# Fitting a nanobody to a strand edge and a charged helix

How does a binder hold a surface that offers exposed backbone, small hydrophobic patches and charges of both signs, all side by side? Each polar group it buries gives up water and needs a partner in return. That is our problem on this AMP-dependent synthetase and ligase from Enterobacteriaceae.

The target: MESLPGRKKDIIVRGGENISSREVEDILLQHPKIHDACVVAMPDERLGERSCAYVVLKAPHHSLSLEEVVAFFSRKRVAKYKYPEHIVVIEKLPRTASGKIQKFLLRKDIMRRLTQDVCE

The starting nanobody: DVQLVESGGGLVQPGGSLRLSCAASGFTITDYDMGWFRQAPGKEREFIGAIDGELGIIYYAVSEKGRFTISRDNSKNTLYLQMNSLRPEDTAVYYCAAVGGGKVSTRAEKWDYWGQGTLVTVSS

Folding the sequences together gives this model.
């Protein structure tokens, strides 16, 4: 699938490599614990961006570690630069009335995490 | 007016599990950020994790390695901490805390409301 030039909400640029957030989301949705997923860019001093996955789990009392996700991507033979580097569990992805994910709210949370004393 | 009441603590063997509950009254938990802390004897309160009120985004302490899970039941106005694979070093008094939206912090002094705590003892 060809990506468009320039920055779109679907592209994460990690160390010069383009990552389709949609590709990563589609893989995450195959995981037996994941009900819904949204992948967004997280600023990184060295790489420019890293991928951060916000996931809704199928059972709210379950957990999902980054190690579990990495193992799943490895079994799917996904290129390592595409692996999510942060997993954040959320109860529900924020959506408009039309069903579109409000990614700007997730990006706001990322900026809060980077600039405040939260979950370092 | 605002009250947080923890329950579910007790004695458990290493490797065991416990689920802690925090029943809130005097406010709606989705209007606040809610968190779990613990305090072992002779130590300062340690952040475990939190859930933000608005979006239900869940935060865990960097040291947390996936043994603990935070959830809530908004219809019961109750916060939960599921603790699995318990170890003796998890022995502590566990506290529920609340703070206004957008103010989650790993620092205990930043939180406005606290429960009385529930004791968890992990011992053979």
């Amino acid at each position: 699938m060809e990506s468009l030039p320039g920055r779109k909400k679907d592209i994460i640029v990690r160390g010069g490599e383009n990552i389709s957030s949609r590709e990563v989301e589609d893989i995450l949705l195959q995981h037996p614990k994941i009900h819904d997923a949204c992948v967004v860019a997280m600023p990184d001093e060295r790489l420019g961006e890293r991928s951060c996955a916000y996931v809704v789990l199928k059972a709210p009392h379950h957990s999902l570690s980054l190690e579990e996700v990495v193992a799943f991507f490895s079994r799917k033979r996904v290129a390592k630069y595409k692996y999510p580097e942060h997993i954040v569990v959320i109860e529900k992805l924020p959506r408009t009335a039309s069903g579109k994910i409000q990614k700007f709210l997730l990006r706001k949370d990322i900026m809060r995490r980077l600039t405040q004393d939260v979950c370092e | 007016d605002v009250q947080l009441v923890e329950s579910g603590g007790g004695l458990v063997q290493p490797g065991g599990s416990l689920r802690l509950s925090c029943a809130a009254s005097g406010f709606t938990i989705t209007d606040y950020d809610m968190g779990w802390f613990r305090q072992a004897p002779g130590k300062e309160r340690e952040f475990i994790g939190a859930i933000d009120g608005e979006l239900g985004i869940i935060y865990y302490a960097v040291s947390e390695k996936g043994r603990f899970t935070i959830s809530r039941d908004n219809s019961k106005n109750t916060l939960y901490l599921q603790m699995n694979s318990l170890r003796p070093e998890d022995t502590a008094v566990y506290y529920c805390a609340a703070v206004g939206g957008g103010k989650v912090s790993t620092r205990a002094e930043k939180w406005d409301y606290w429960g009385q705590g529930t004791l968890v003892t992990v011992s053979s």

Numbering runs sequentially along each chain, following no antibody scheme. Every structure and outcome here is computed, not measured.

At the start, the binder's CDR2 pairs with the backbone of target V89 and E91, while CDR3 meets target D117 and V118. We make each variant from the best design so far and compare the two.

## 1. K110R

The sequence containing K110R is predicted to bind about as tightly as the start. Neither lysine nor arginine makes a lasting target contact from this CDR3 position, so we keep lysine.

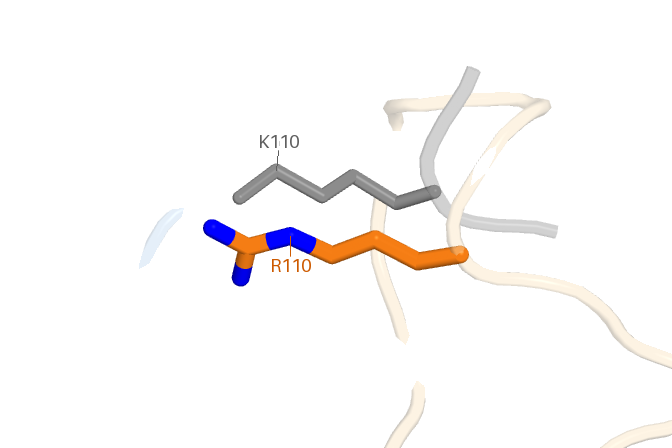
K110R, with the old side chain gray and the new one orange; target residues, blue in close-ups, are too distant to appear here. In every panel, a dashed line is a polar contact in that particular model; the discussion ignores those that don't recur across predictions.

## 2. L55W

With L55W, predicted binding deteriorates. Leucine in CDR2 rests against target P94, whereas the tryptophan variant cannot be placed reliably. The double ring may be too bulky, and we leave it behind.

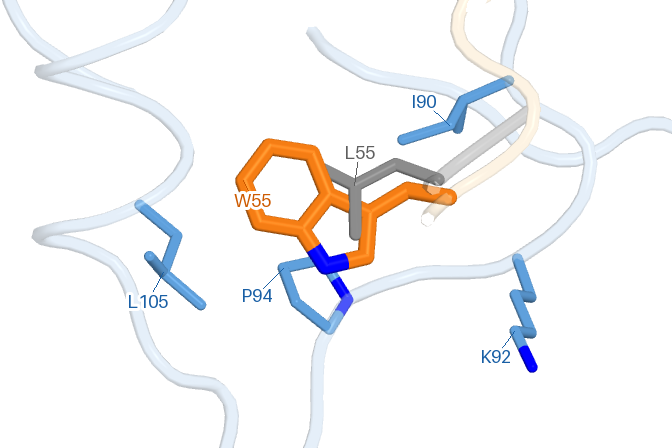
L55W beside target I90, K92, P94 and L105.

## 3. I58L

As a result of I58L, predicted affinity increases. Both isomers lie against target V89 and pair with its backbone. A hydrogen bond to target R113 appears, but it uses the binder's backbone, so the side-chain preference remains unexplained. We carry L58 forward.

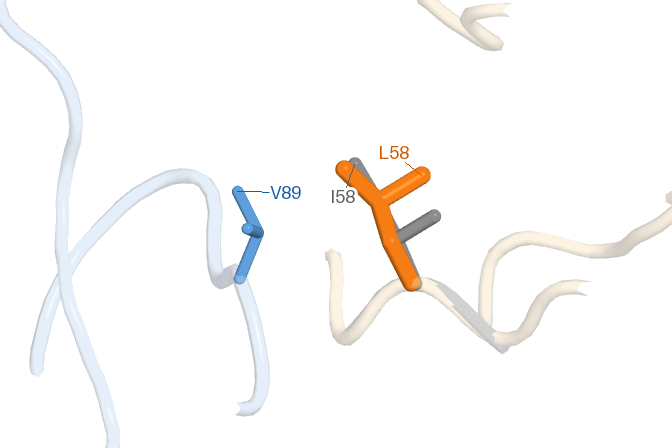
I58L beside target V89.

## 4. D52S

The sequence containing D52S is predicted to bind more tightly. Neither residue holds a target contact in this comparison, but nearby binder L55 now packs against target K92 and pairs with the backbone of target E91 and K92. Perhaps removing the carboxylate lets CDR2 settle closer. We keep S52.

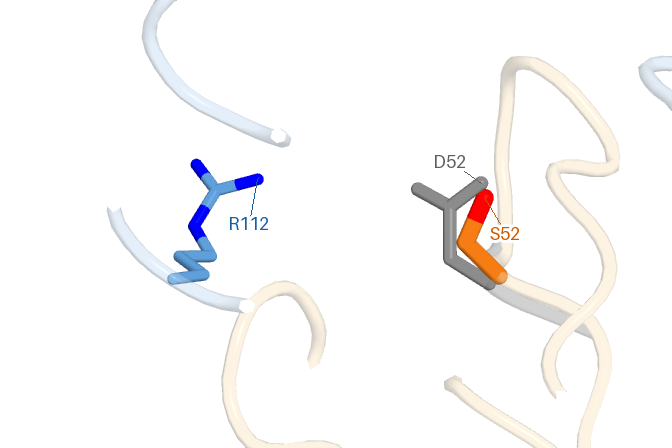
D52S near target R112.

## 5. L55Y and T106K

With L55Y and T106K, predicted binding improves over the best design so far. Tyrosine retains leucine's backbone bonds and its packing against target I90, K92 and P94, and also reaches target L105. In CDR3, where threonine meets only target V118, lysine adds packing, a backbone bond and a salt bridge with target D117. Binder Y59 also gains a hydrogen bond to target R112.

The longer ring and the complementary charge could each help. We cannot separate them, and both go forward.

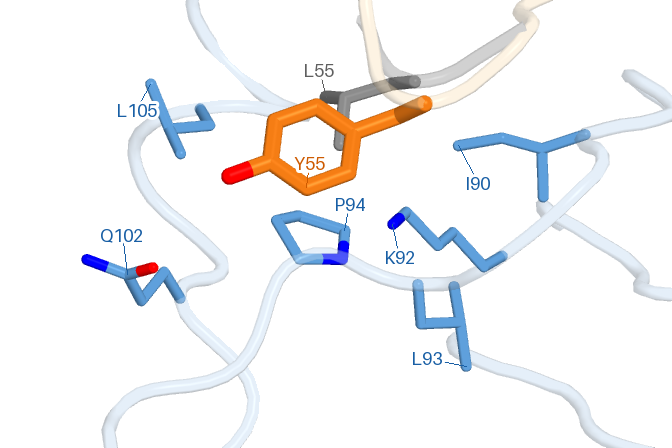
L55Y among target I90, K92, P94 and L105.

## 6. S105T

After S105T, expected affinity holds. Serine hydrogen-bonds to the backbone of target D117; threonine only grazes that residue and its neighbor V118. Binder K106 loses its salt bridge, while binder G102 gains a backbone bond to target R112, possibly compensating. Serine stays.

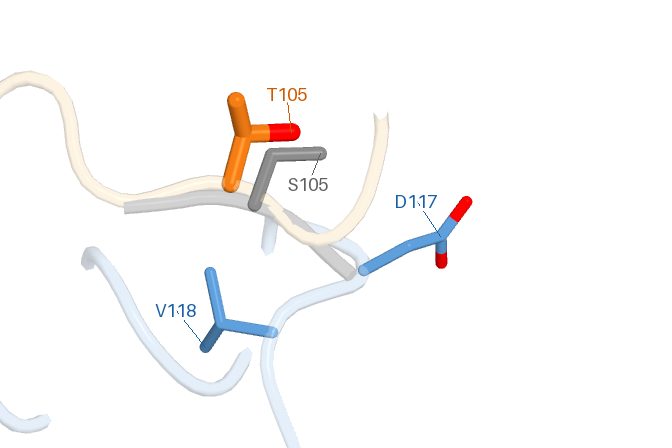
S105T beside target D117 and V118.

## 7. G56F and I57M

The sequence containing G56F and I57M is predicted to bind far more loosely. Beforehand, glycine pairs with the backbone of target E91, and isoleucine sits against target I90 and D109. Afterward, no dependable arrangement emerges. A ring replacing glycine might crowd the paired backbones, though methionine could share the blame. We take neither.

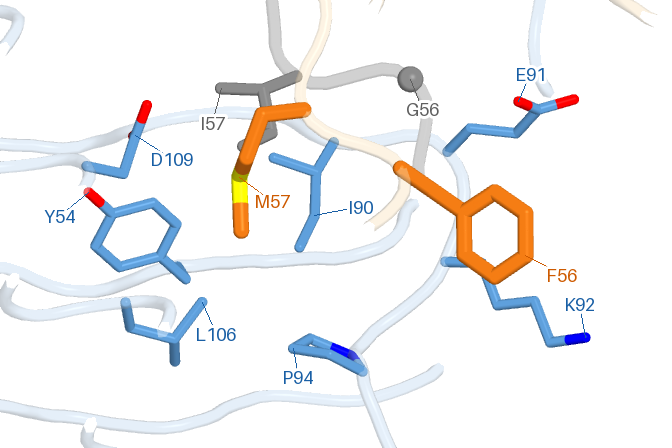
G56F and I57M near target I90, E91, P94 and D109.

## 8. G102D and R107F

With G102D and R107F, modelled binding holds steady. Aspartate forms a salt bridge with target R112, which glycine only brushes. Phenylalanine, however, gives up arginine's packing and salt bridge with target D117. CDR3 may simply be trading one ion pair for another, and we adopt neither change.

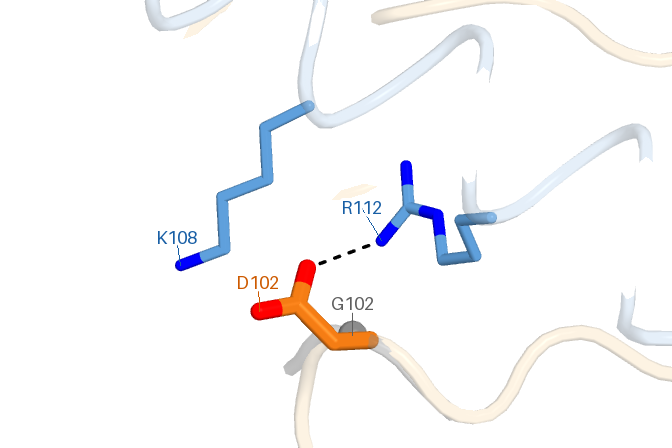
G102D near target K108 and R112.

## 9. E54Q

Following E54Q, predicted affinity is about the same. Acid and amide alike only skim target K92. Binder Y55 loses contact with target L105, and binder K106 loses its packing and salt bridge with target D117, suggesting that these contacts are not essential. We retain E54.

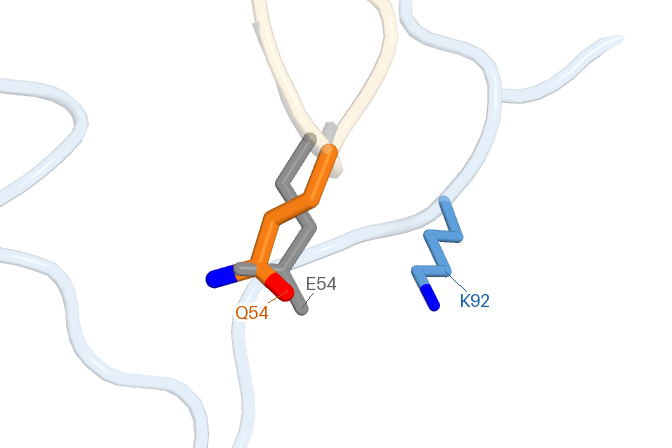
E54Q beside target K92.

## 10. Y55I and L58I

The sequence containing Y55I and L58I is expected to bind much more loosely. Binder I55 still meets target I90 and P94, but loses the packing against target K92 and L105 and both backbone bonds. Branching close to the backbone may hinder that pairing. Binder I58 keeps leucine's contacts, even the bond to target R113, yet it reverses an earlier gain, so both changes may contribute. We discard them.

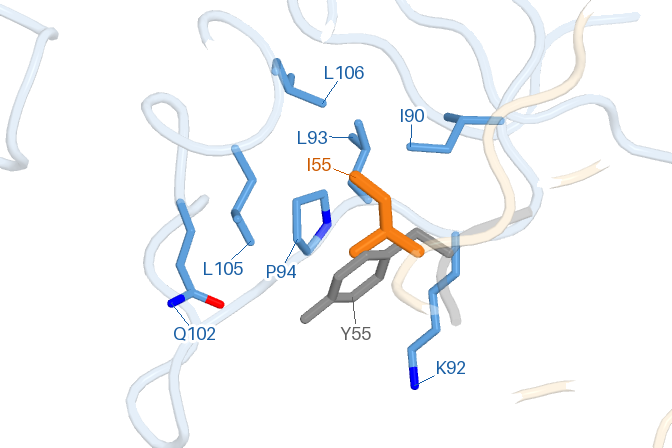
Y55I among target I90, K92, P94 and L105.

## 11. I57F and K103E

With I57F and K103E, computed binding deteriorates. Phenylalanine keeps isoleucine's contacts with target I90 and D109 and adds target Y54 and L106. Glutamate brushes target Q116, whereas lysine has no regular partner. The ring may fit awkwardly despite touching more, or the charge reversal may disturb CDR3. Neither goes forward.

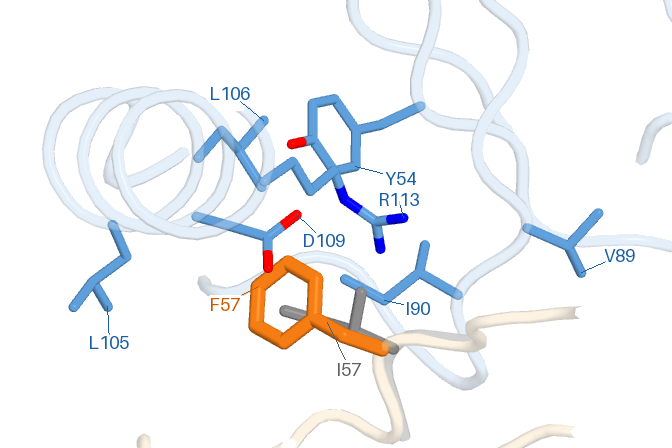
I57F among target Y54, I90, L106 and D109.

## 12. Y55R and R107F

As a result of Y55R and R107F, predicted affinity falls sharply. Of tyrosine's contacts, arginine keeps only target L105, losing the backbone pairing. Phenylalanine again gives up the salt bridge to target D117, and binder K106 loses its backbone bond there.

Since R107F is tolerated alongside G102D, we suspect the charged arginine on a largely hydrophobic patch, although no variant isolates it. We drop both.

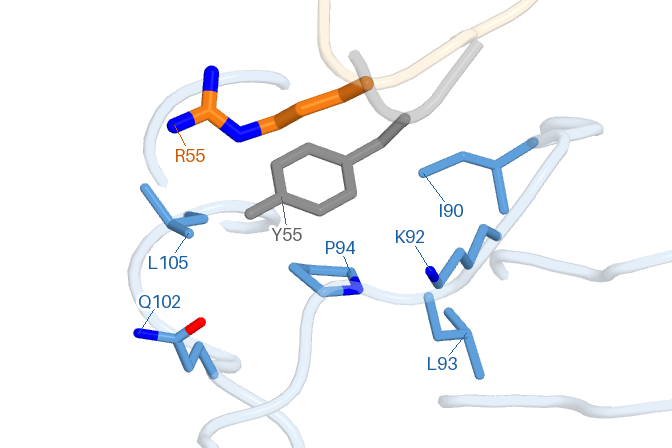
Y55R among target I90, K92, P94 and L105.

## 13. G102L

The sequence containing G102L is modelled to bind with essentially unchanged tightness. Leucine leans against target R112, where glycine makes only glancing contact, while binder Y55 loses touch with target L105. The added bulk brings no evident benefit, so glycine remains.

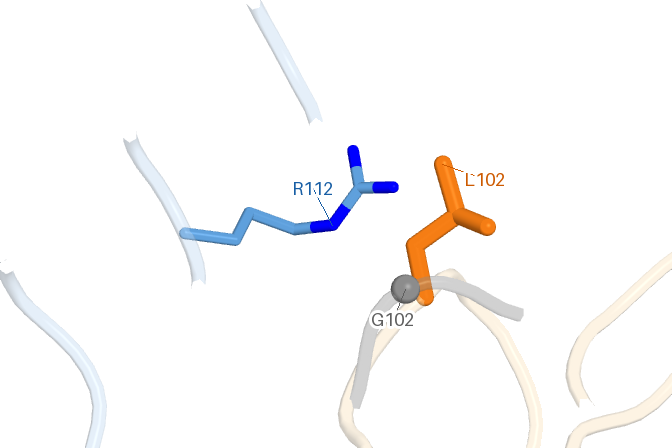
G102L beside target R112.

## 14. E54D and Y55I

With E54D and Y55I, predicted binding weakens against the best design so far. Aspartate, like glutamate, hardly reaches target K92. Isoleucine again keeps only target I90 and P94. Binder K106 gains packing and a salt bridge with target E120, apparently too little to offset the lost CDR2 contacts. We keep neither change.

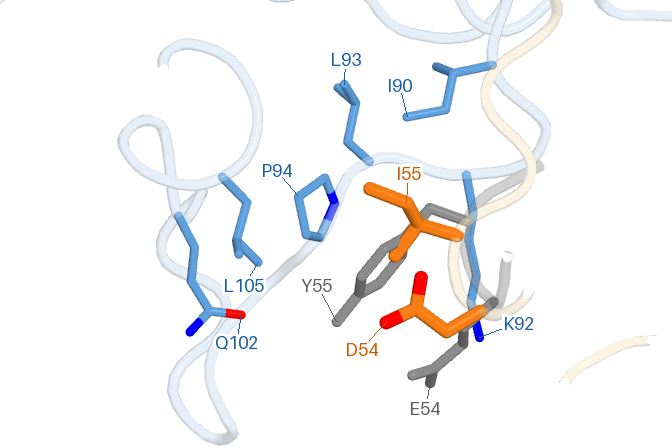
E54D and Y55I near target I90, K92, P94 and L105.

## 15. I57K

As a result of I57K, expected affinity decreases greatly. Yet lysine retains the packing against target I90 and D109 and adds a salt bridge to the latter. Stripping water from its charge probably costs more than that pair repays. Elsewhere, binder Y55 and V62 lose packing against target L105 and E120 respectively, and binder K106 loses its backbone bond to target D117. Isoleucine stays.

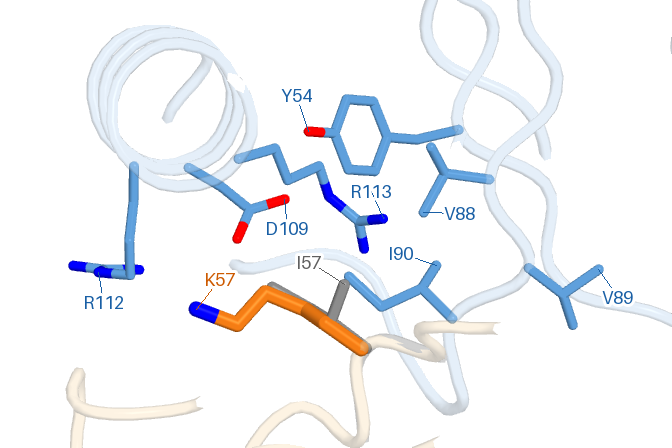
I57K among target Y54, I90, D109 and R113.

## 16. K103G

The sequence containing K103G is predicted to bind more loosely. Lysine has no consistent target contact, and glycine only grazes target R112. Around it, binder G102 gains a backbone bond to target R112, but binder V104 and R107 lose packing against target V118 and D117 respectively. Another glycine may make CDR3 too flexible, and we keep lysine.

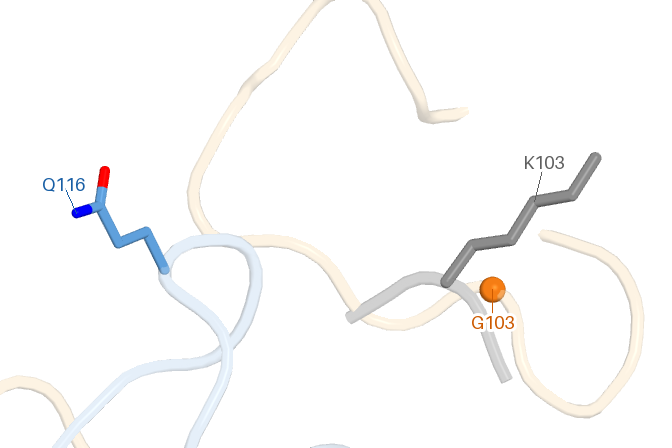
K103G near target Q116.

## What this target asks of a binder

The best design overall carries D52S, L55Y, I58L and T106K. It is predicted to bind far better than the start, with moderate confidence in the modelled interface.

Its sequence: DVQLVESGGGLVQPGGSLRLSCAASGFTITDYDMGWFRQAPGKEREFIGAISGEYGILYYAVSEKGRFTISRDNSKNTLYLQMNSLRPEDTAVYYCAAVGGGKVSKRAEKWDYWGQGTLVTVSS

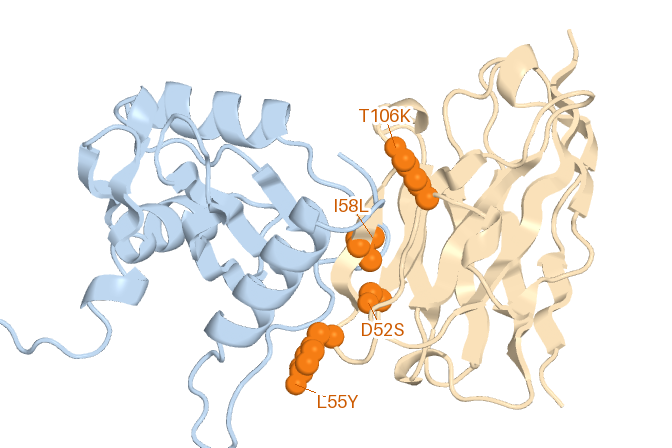
The final complex, with the target pale blue, the binder pale orange and side chains that differ from the start as orange spheres.

The predictions favor a CDR2 whose positions 55, 56 and 58 pair with the backbone of target V89, E91 and K92. Among the side chains tried, they prefer tyrosine at 55 over the hydrophobic patch, glycine at 56, nonpolar isoleucine at 57 and leucine at 58. At 52 they favor small, neutral serine, which hydrogen-bonds to target R112 in the final model.

Around that core, the favored design supplies polar partners: binder Y59 for target D109 and R112, binder R72 for target E91, and binder S105, K106 and R107 for target D117. Binder V104 adds nonpolar packing against target V118.

The predictions argue against tryptophan at 55, lysine at 57 and glycine at 103. From paired changes, and so less certainly, they also discourage isoleucine or arginine at 55 and extra bulk at 56 or 57. Above all, they favor preserving the backbone pairing and its hydrophobic fit over adding another salt bridge.